Client: The target is flagellar protein FlgN from a candidate division Zixibacteria bacterium, possibly just one domain of it: MKLSPEIIRNLSEEQIQLLLELGELAKRESDLTEAIEINRRQADKVGLGRDREKVKYLIDDPELEYLLSVNKIREKEQVRDKIKSVLQSLISAGLGNLDIVERQAGNYGLKNWNK

The starting design is a 68-residue minibinder: MSEELKEKLKEFAKTNPKFKKLLESSEKNEEEFAVNLIELLIEEGRPGEDSEKIKKIAEEAIKYIKEQ

Predicted structure:
């Protein structure tokens, strides 16, 4: 179901805030993903590679932690968890059939939750 | 909808093709523009140093539609 003036006029304040929060979180996740990729390419240039499993024992080294995006990866997972929570709240609020909600549910692996 | 808001959106359009397309369609209908802006902001988000301004823009567009 596409967003329309009629749908917007009937949204509660809670529903509006959930939709706006979904958009901000999705963008934050995307920005973190891009920053992690930039740092990964930088680490490759200096010979550290991309294998986080091999370097996880070095997470207490600040230079390695920054270059391998340890904190950004942790935040990205927290953001993804919050996105899933907001999507569930949107379903419970009766907005699960909006095209933008369905598309984001698919992007975050909740594709069949609406059914 | 204010000219200040439209000037701010022009800045975003420089780096986002979807915002550029939105501004190009704005001459037809203010309500249609507001709906499309809200949908774009929910779908794309606009975090960073301007995230609070973007949230206020979205809230103002929603208020405009609710008042029509």
């Amino acid at each position: 179901m596409k967003l329309s003036p009629e749908i917007i006029r009937n949204l509660s304040e809670e529903q509006i805030q959930l939709l706006l929060e979904l958009g901000e979180l999705a963008k934050r996740e995307s920005d973190l993903t891009e920053a992690i990729e930039i740092n990964r390419r930088q680490a490759d240039k200096v010979g550290l590679g991309r294998d986080r499993e091999k370097v996880k024992y070095l997470i207490d080294d600040p230079e390695l932690e920054y270059l391998l995006s340890v904190n950004k990866i942790r935040e990205k997972e927290q953001v993804r968890d919050k996105i899933k929570s907001v999507l569930q709240s949107l379903i419970s609020a009766g907005l699960g059939n909006l095209d933008i909600v369905e598309r984001q549910a698919g992007n975050y692996g909740l594709k069949n939750w609406n059914k | 909808m204010s000219e200040e808001l439209k000037e701010k959106l022009k800045e975003f359009a420089k780096t986002n093709p979807k915002f550029k397309k939105l501004l190009e369609s704005s001459e037809k209908n203010e309500e249609e523009f507001a709906v499309n802006l809200i949908e774009l902001l929910i779908e794309e988000g606009r975090p960073g140093e301007d995230s609070e301004k973007i949230k206020k823009i979205a809230e103002e567009a929603i208020k405009y539609i609710k008042e029509q």

Where do they meet?

Consultant: The binder's third helix lies against target S4, P5, I8, L19 and I100, with salt bridges from binder E31 to target R9 and binder E43 to target R103. Its fourth helix also reaches P5 and I8, along with L11, I16 and Q17. The binder positions we discuss run from 31 to 66; residues outside that range are the target's. All structures and binding effects here, however plausible, are predicted rather than measured.

Client: What do A58→T and E59→D in the fourth helix do?

Consultant: The predicted effect is positive, and the pair becomes the baseline. Alanine hardly reaches target L20, whereas the larger threonine packs against it. The shorter D59 keeps the hydrogen bond to target Q17 and no longer puts a negative charge beside E13. Either change could account for the gain.

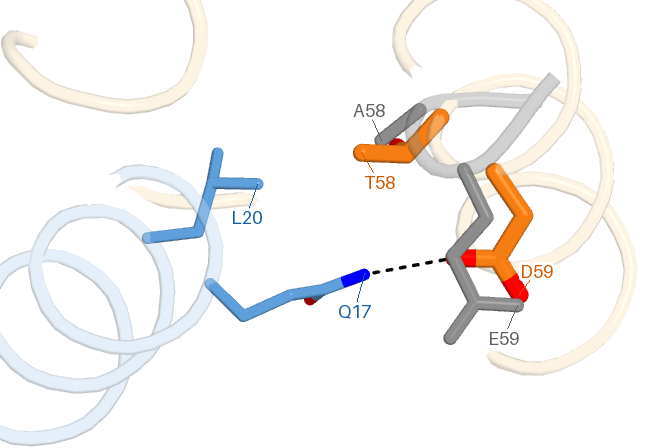
E59→D and A58→T by target Q17 and L20, the old binder overlaid on the new pose, with old side chains gray, new ones orange and target residues blue. In every panel, a dashed line is a polar contact in that particular model; the discussion ignores those that don't recur across predictions.

Client: And E32→D in the third helix, with K66→V in the fourth?

Consultant: Here the predicted effect is negative, so the baseline stays. K66 hydrogen-bonds to the backbone of target R9 and L11, which a valine side chain cannot do; V66 only brushes R9. Position 32 gives up a faint touch on R9, and D59 loses its bond to Q17. The missing hydrogen bonds are the likelier cost.

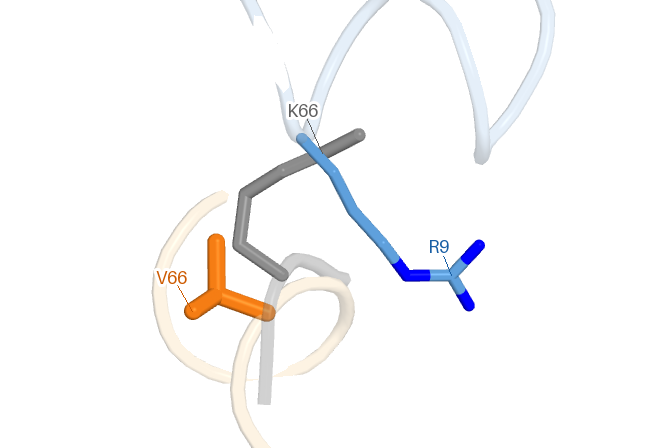
K66→V by target R9, with the old binder overlaid on the new pose.

Client: The next round has R46→L, in the loop between those helices, plus I54→G and T58→A.

Consultant: Their predicted effect is positive, and all three carry forward. Position 46 trades a salt bridge with target E24 for a light touch on K27, position 54 has no steady contact before or after, and restoring A58 loosens the packing on L20. The pose also shifts: binder E31 and V35 gain packing around target L3, S4 and P5, while V35 leaves R9 and binder I38 and E39 stop packing on I8. The local contacts don't explain the gain, so the new seating may.

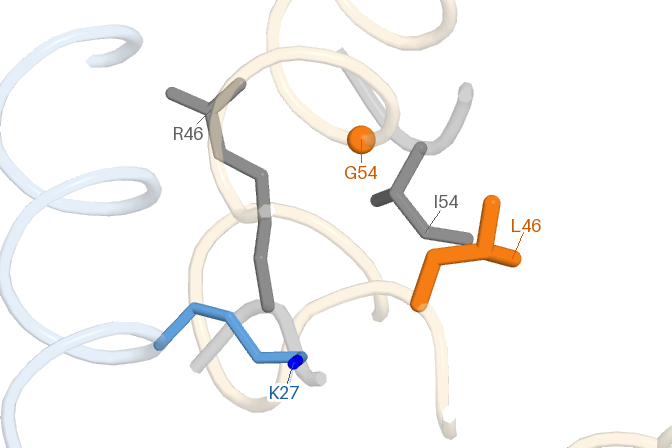
R46→L and I54→G with target K27, the old binder overlaid on the new pose.

Client: How about V35→N and E43→D, both in the third helix?

Consultant: The predicted effect is strongly negative, and we drop them. No reliable pose emerges. In the baseline, V35 sits against target L3, S4, P5 and I8, while E43 packs on I100 and pairs with R103. Asparagine may fit that patch poorly, and aspartate may fall short of the arginine; neither favors a helix much.

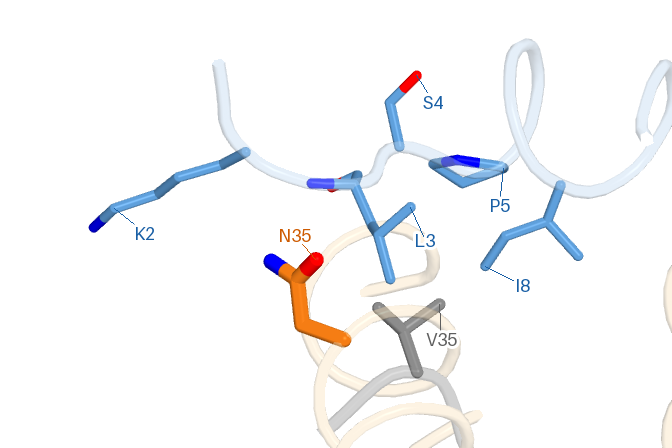
V35→N with target K2, L3, S4, P5 and I8.

Client: What about E44→W at the end of that helix and E49→L in the loop?

Consultant: This pair also has a strongly negative predicted effect and is left out. W44 grazes target K27 just as glutamate does, and L49 keeps the backbone hydrogen bond to it. Binder K55 stops packing on E24, but that hardly explains so large a drop. Removing acids near a target lysine may contribute.

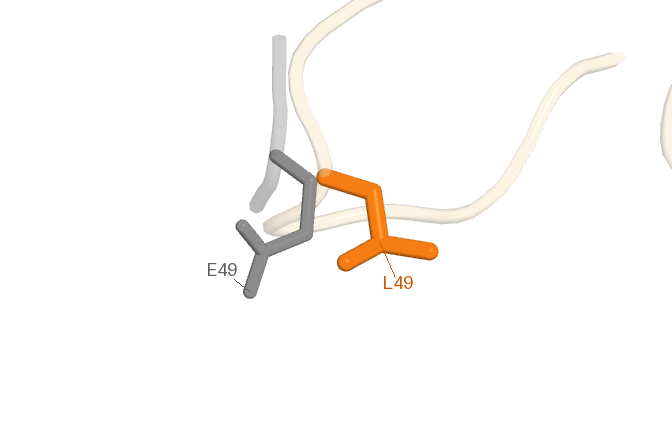
E49→L, with no target residue near enough to be drawn.

Client: Take S51→D in the loop and E52→N just after it.

Consultant: The predicted effect is negative; the baseline holds. S51 nestles against target E24 and K27, and E52 skims E24, but neither replacement keeps a steady contact. Binder E49 also loses its bond to K27, K55 its packing on E24, and D59 its packing on L20. An aspartate facing E24 could be pushing this stretch away.

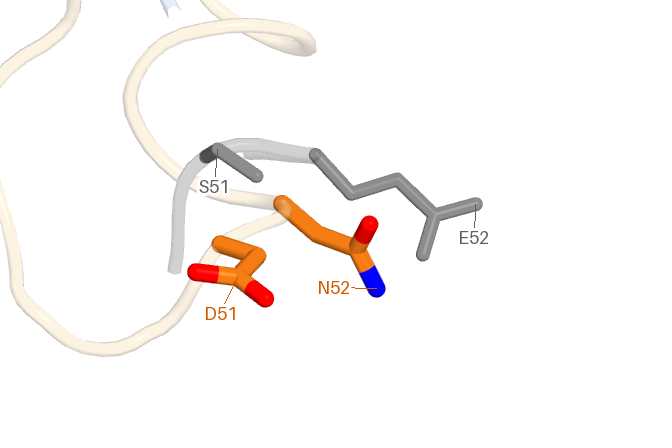
S51→D and E52→N, the old binder overlaid on the new pose, with no target residue near enough to be drawn.

Client: And I42→L in the third helix with E49→Q?

Consultant: The predicted effect is about neutral, so neither is adopted. Position 42 moves its packing from target I100 to L19 and L20, one hydrophobic contact for another. Q49 preserves the backbone bond to K27, suggesting that this position can do without its charge.

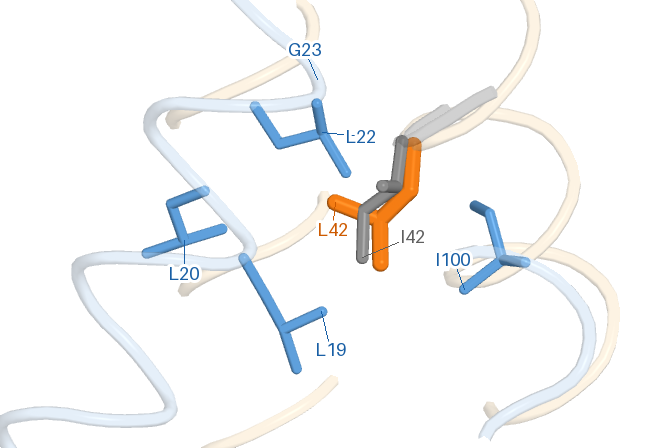
I42→L among target L19, L20, L22, G23 and I100.

Client: What follows from E31→D, E43→Q and the loop replacement G45→E?

Consultant: A strongly negative predicted effect, and no change of baseline. The model cannot place this binder with confidence. E31 normally packs on target P5 and pairs with R9, and E43 pairs with R103, so shortening one and neutralizing the other puts both salt bridges at risk. G45 only skims K27, but the loop may need its flexibility.

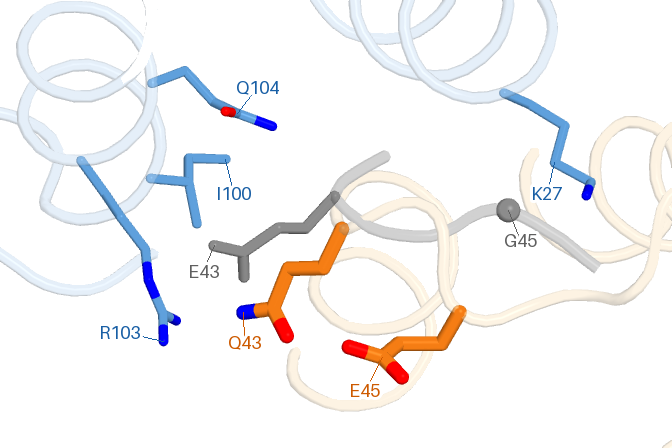
E43→Q and G45→E with target K27, I100, R103 and Q104.

Client: Suppose G45→L comes with K55→I in the fourth helix.

Consultant: The predicted effect is negative, and both are discarded. L45 gains real packing on target K27. However, K55 lies against L20 and E24 and forms a salt bridge with E24, while isoleucine keeps only the E24 packing. The lost charge pair, or the lost glycine, may outweigh the new contact.

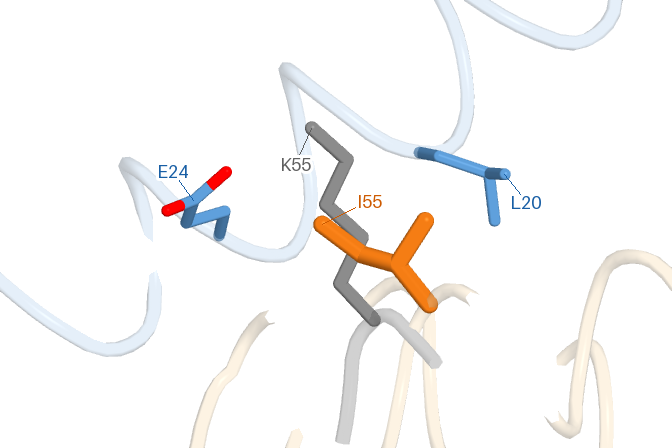
K55→I by target L20 and E24.

Client: And K55→I with L46→E instead?

Consultant: That makes the predicted effect strongly negative, so the baseline stands. I55 packs on target L20, G23 and E24, again without a salt bridge. Position 46 goes from grazing K27 to a backbone hydrogen bond with it, while binder E49 loses its own. Removing a positive charge and adding a negative one near E24 is a plausible cause.

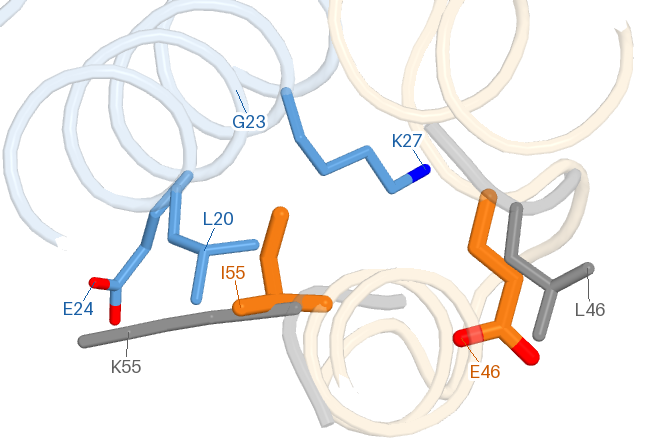
K55→I and L46→E with target L20, G23, E24 and K27.

Client: Next, I38→L and E39→Q in the third helix, with S51→E.

Consultant: For these the predicted effect is strongly negative, and none is kept. L38 packs more closely on target L3 and I8, but Q39 gives up the salt bridge to R103 and merely brushes L3. E51 leaves K27 and rests against E24, acid beside acid. Binder A58 and K66 gain packing, while V35, E49 and K55 lose contacts. The charge changes look the likelier problem.

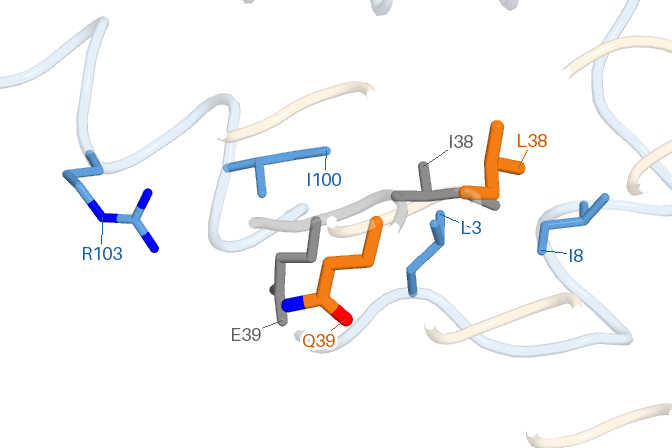
E39→Q and I38→L with target L3, I8, I100 and R103.

Client: What do V35→S and D59→K give?

Consultant: A positive predicted effect, making this the new baseline. The smaller S35 keeps target S4 and P5 but releases L3 and I8. Binder N36 now hydrogen-bonds to K2, and E39 leaves R103 to bond with the backbone of L3, so serine may make room for the target's N-terminus. K59 packs on L20 as aspartate does, and L46 joins it there, although E49 and S51 lose their hold on K27. Neither replacement can be credited alone.

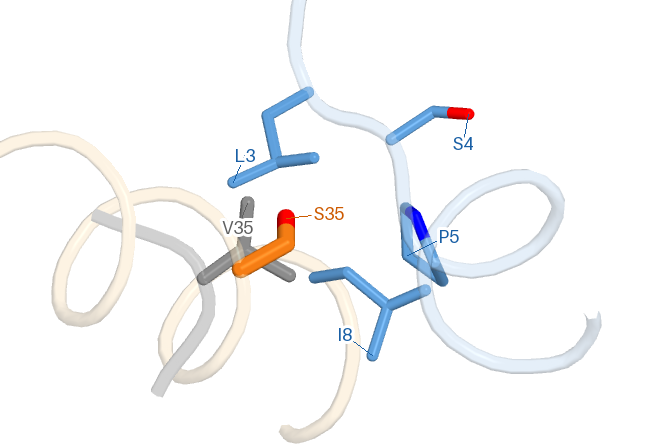
V35→S with target L3, S4, P5 and I8.

Client: How do E39→D, L46→W and P47→Q fare?

Consultant: Their predicted effect is strongly negative, so we set them aside. E39 now pairs with target K2, bonds to the L3 backbone and packs on L3 and I100; the shorter aspartate retains only the L3 packing. W46 covers L20, G23 and E24 as leucine does, but lacks its backbone-to-backbone bond with G23. Q47 loses proline's slight touch on K27, and binder S51 leaves E24. Both lost reach and a reshaped loop could matter.

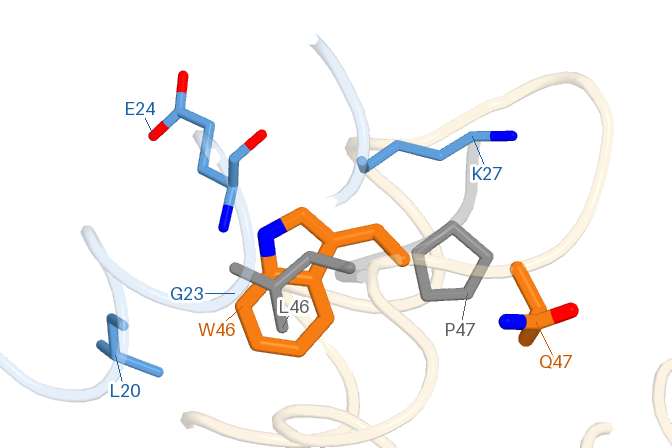
L46→W and P47→Q with target L20, G23, E24 and K27.

Client: And E31→Q with I42→A?

Consultant: Again the predicted effect is strongly negative, and the baseline is unchanged. Q31 still packs on target P5, but its salt bridge to R9 becomes a hydrogen bond. A42 gains a backbone bond to G23 yet loses isoleucine's packing on L19 and I100, and binder L46 comes off L20. New contacts from I38 to I8 and S51 to E24 apparently cannot offset the underfilled hydrophobic patch and the lost charge.

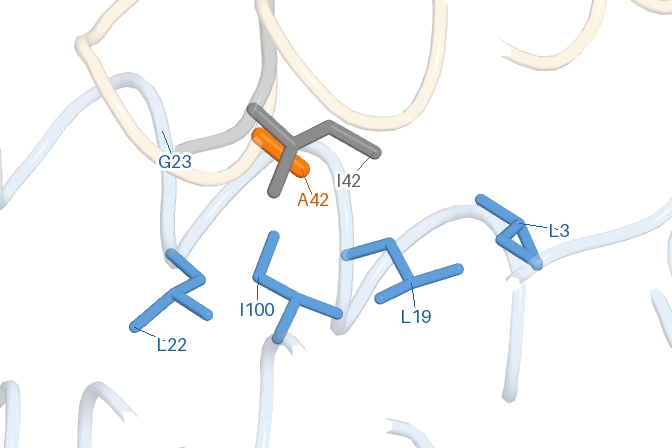
I42→A among target L3, L19, L22, G23 and I100.

Client: Consider E43→L with I62→L in the fourth helix.

Consultant: The predicted effect comes out strongly negative, and neither stays. L43 keeps the packing on target I100 but loses the salt bridge to R103 and the backbone bond to Q104. Position 62 moves from I8 and I16 to L20. Binder L46 stops packing on L20 and G23, and K66 loses its bond to R9, which suggests a disturbance across the interface.

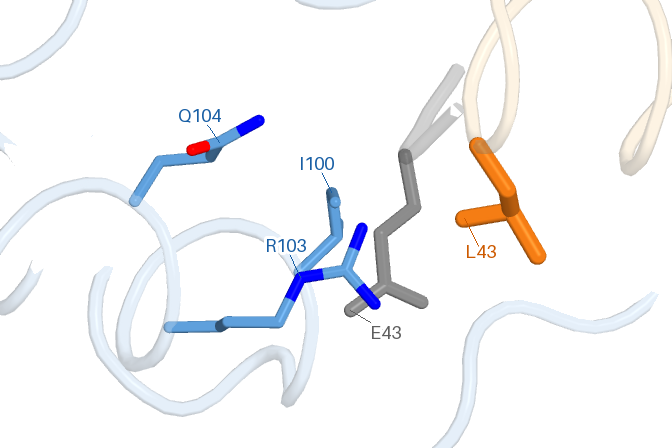
E43→L with target I100, R103 and Q104.

Client: What about S35→A and L46→I?

Consultant: Their predicted effect is negative, so the baseline remains. A35 keeps target P5 but loses S4. I46 gives up leucine's packing on L20, G23 and E24 and its bond to G23, and just grazes K27; binder K55 picks up L20. Isoleucine branches closer to the backbone, which may not suit this loop.

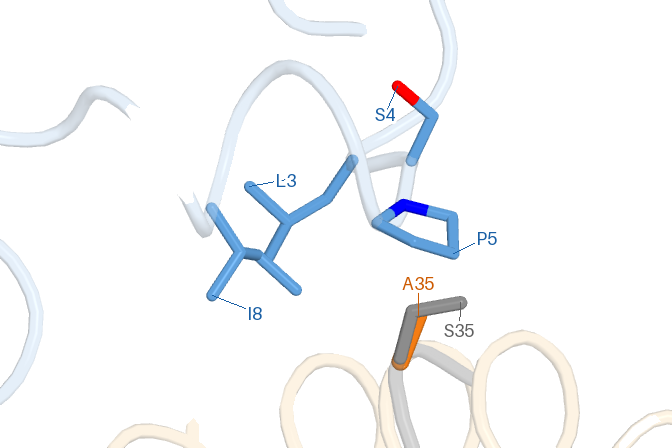
S35→A with target L3, S4, P5 and I8.

Client: And S35→A with S51→Q and I62→R?

Consultant: The predicted effect is negative here too, and they are not retained. R62 keeps the packing on target I8 and I16, adding a bond to the L11 backbone and a salt bridge with E13. Q51 packs on E24 as serine does, and binder I38, I42 and A58 gain packing. But A35 again loses S4, and L46 stops packing on L20, G23 and E24. Those losses recur from the previous round and may outweigh the additions.

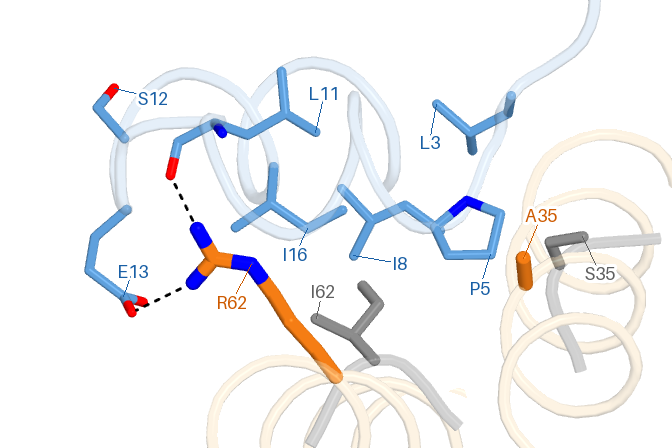
I62→R and S35→A with target L3, P5, I8, L11, S12, E13 and I16.

Client: Which design comes out best overall?

Consultant: The baseline set by V35→S and D59→K. Relative to the start it carries V35→S, R46→L, I54→G and E59→K. The combined predicted effect is strongly positive, and the interface is modelled with confidence.

Its sequence is: MSEELKEKLKEFAKTNPKFKKLLESSEKNEEEFASNLIELLIEEGLPGEDSEKGKKIAKEAIKYIKEQ

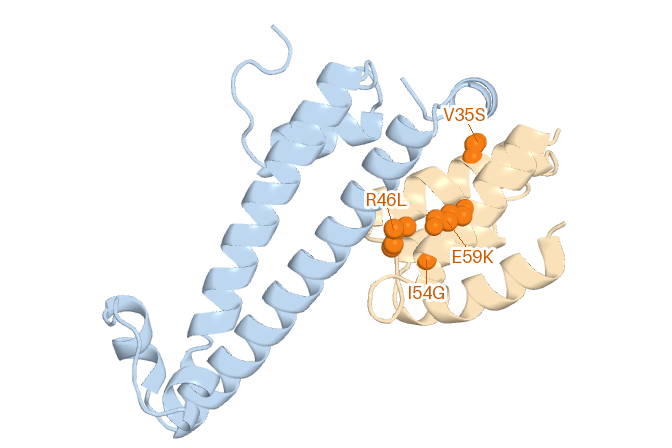
The whole final complex, with the target pale blue, the binder pale orange and side chains that differ from the start as orange spheres.

Client: So what does this target want from a binder?

Consultant: Every round combines replacements, so preferences at single positions are inferences. The predictions favor hydrophobic side chains at binder I42 against target L19 and I100, L46 against L20 and G23, and I62 and I65 around I8. Leucine appears tolerated at 42.

Around these, they favor full-length glutamates at binder 31, 39 and 43, facing target R9, K2 and R103. They also favor lysine at 55 for target E24 and at 66 for the R9 and L11 backbone. A small serine at 35 suits S4 and P5, with N36 bonding to K2 and K59 lying on L20.

They disfavor shortening or neutralizing those glutamates, shrinking position 42, and putting acids at 46 or 51 near target E24. Extra contacts elsewhere are not expected to make up for dislodging L46 or giving up those polar anchors.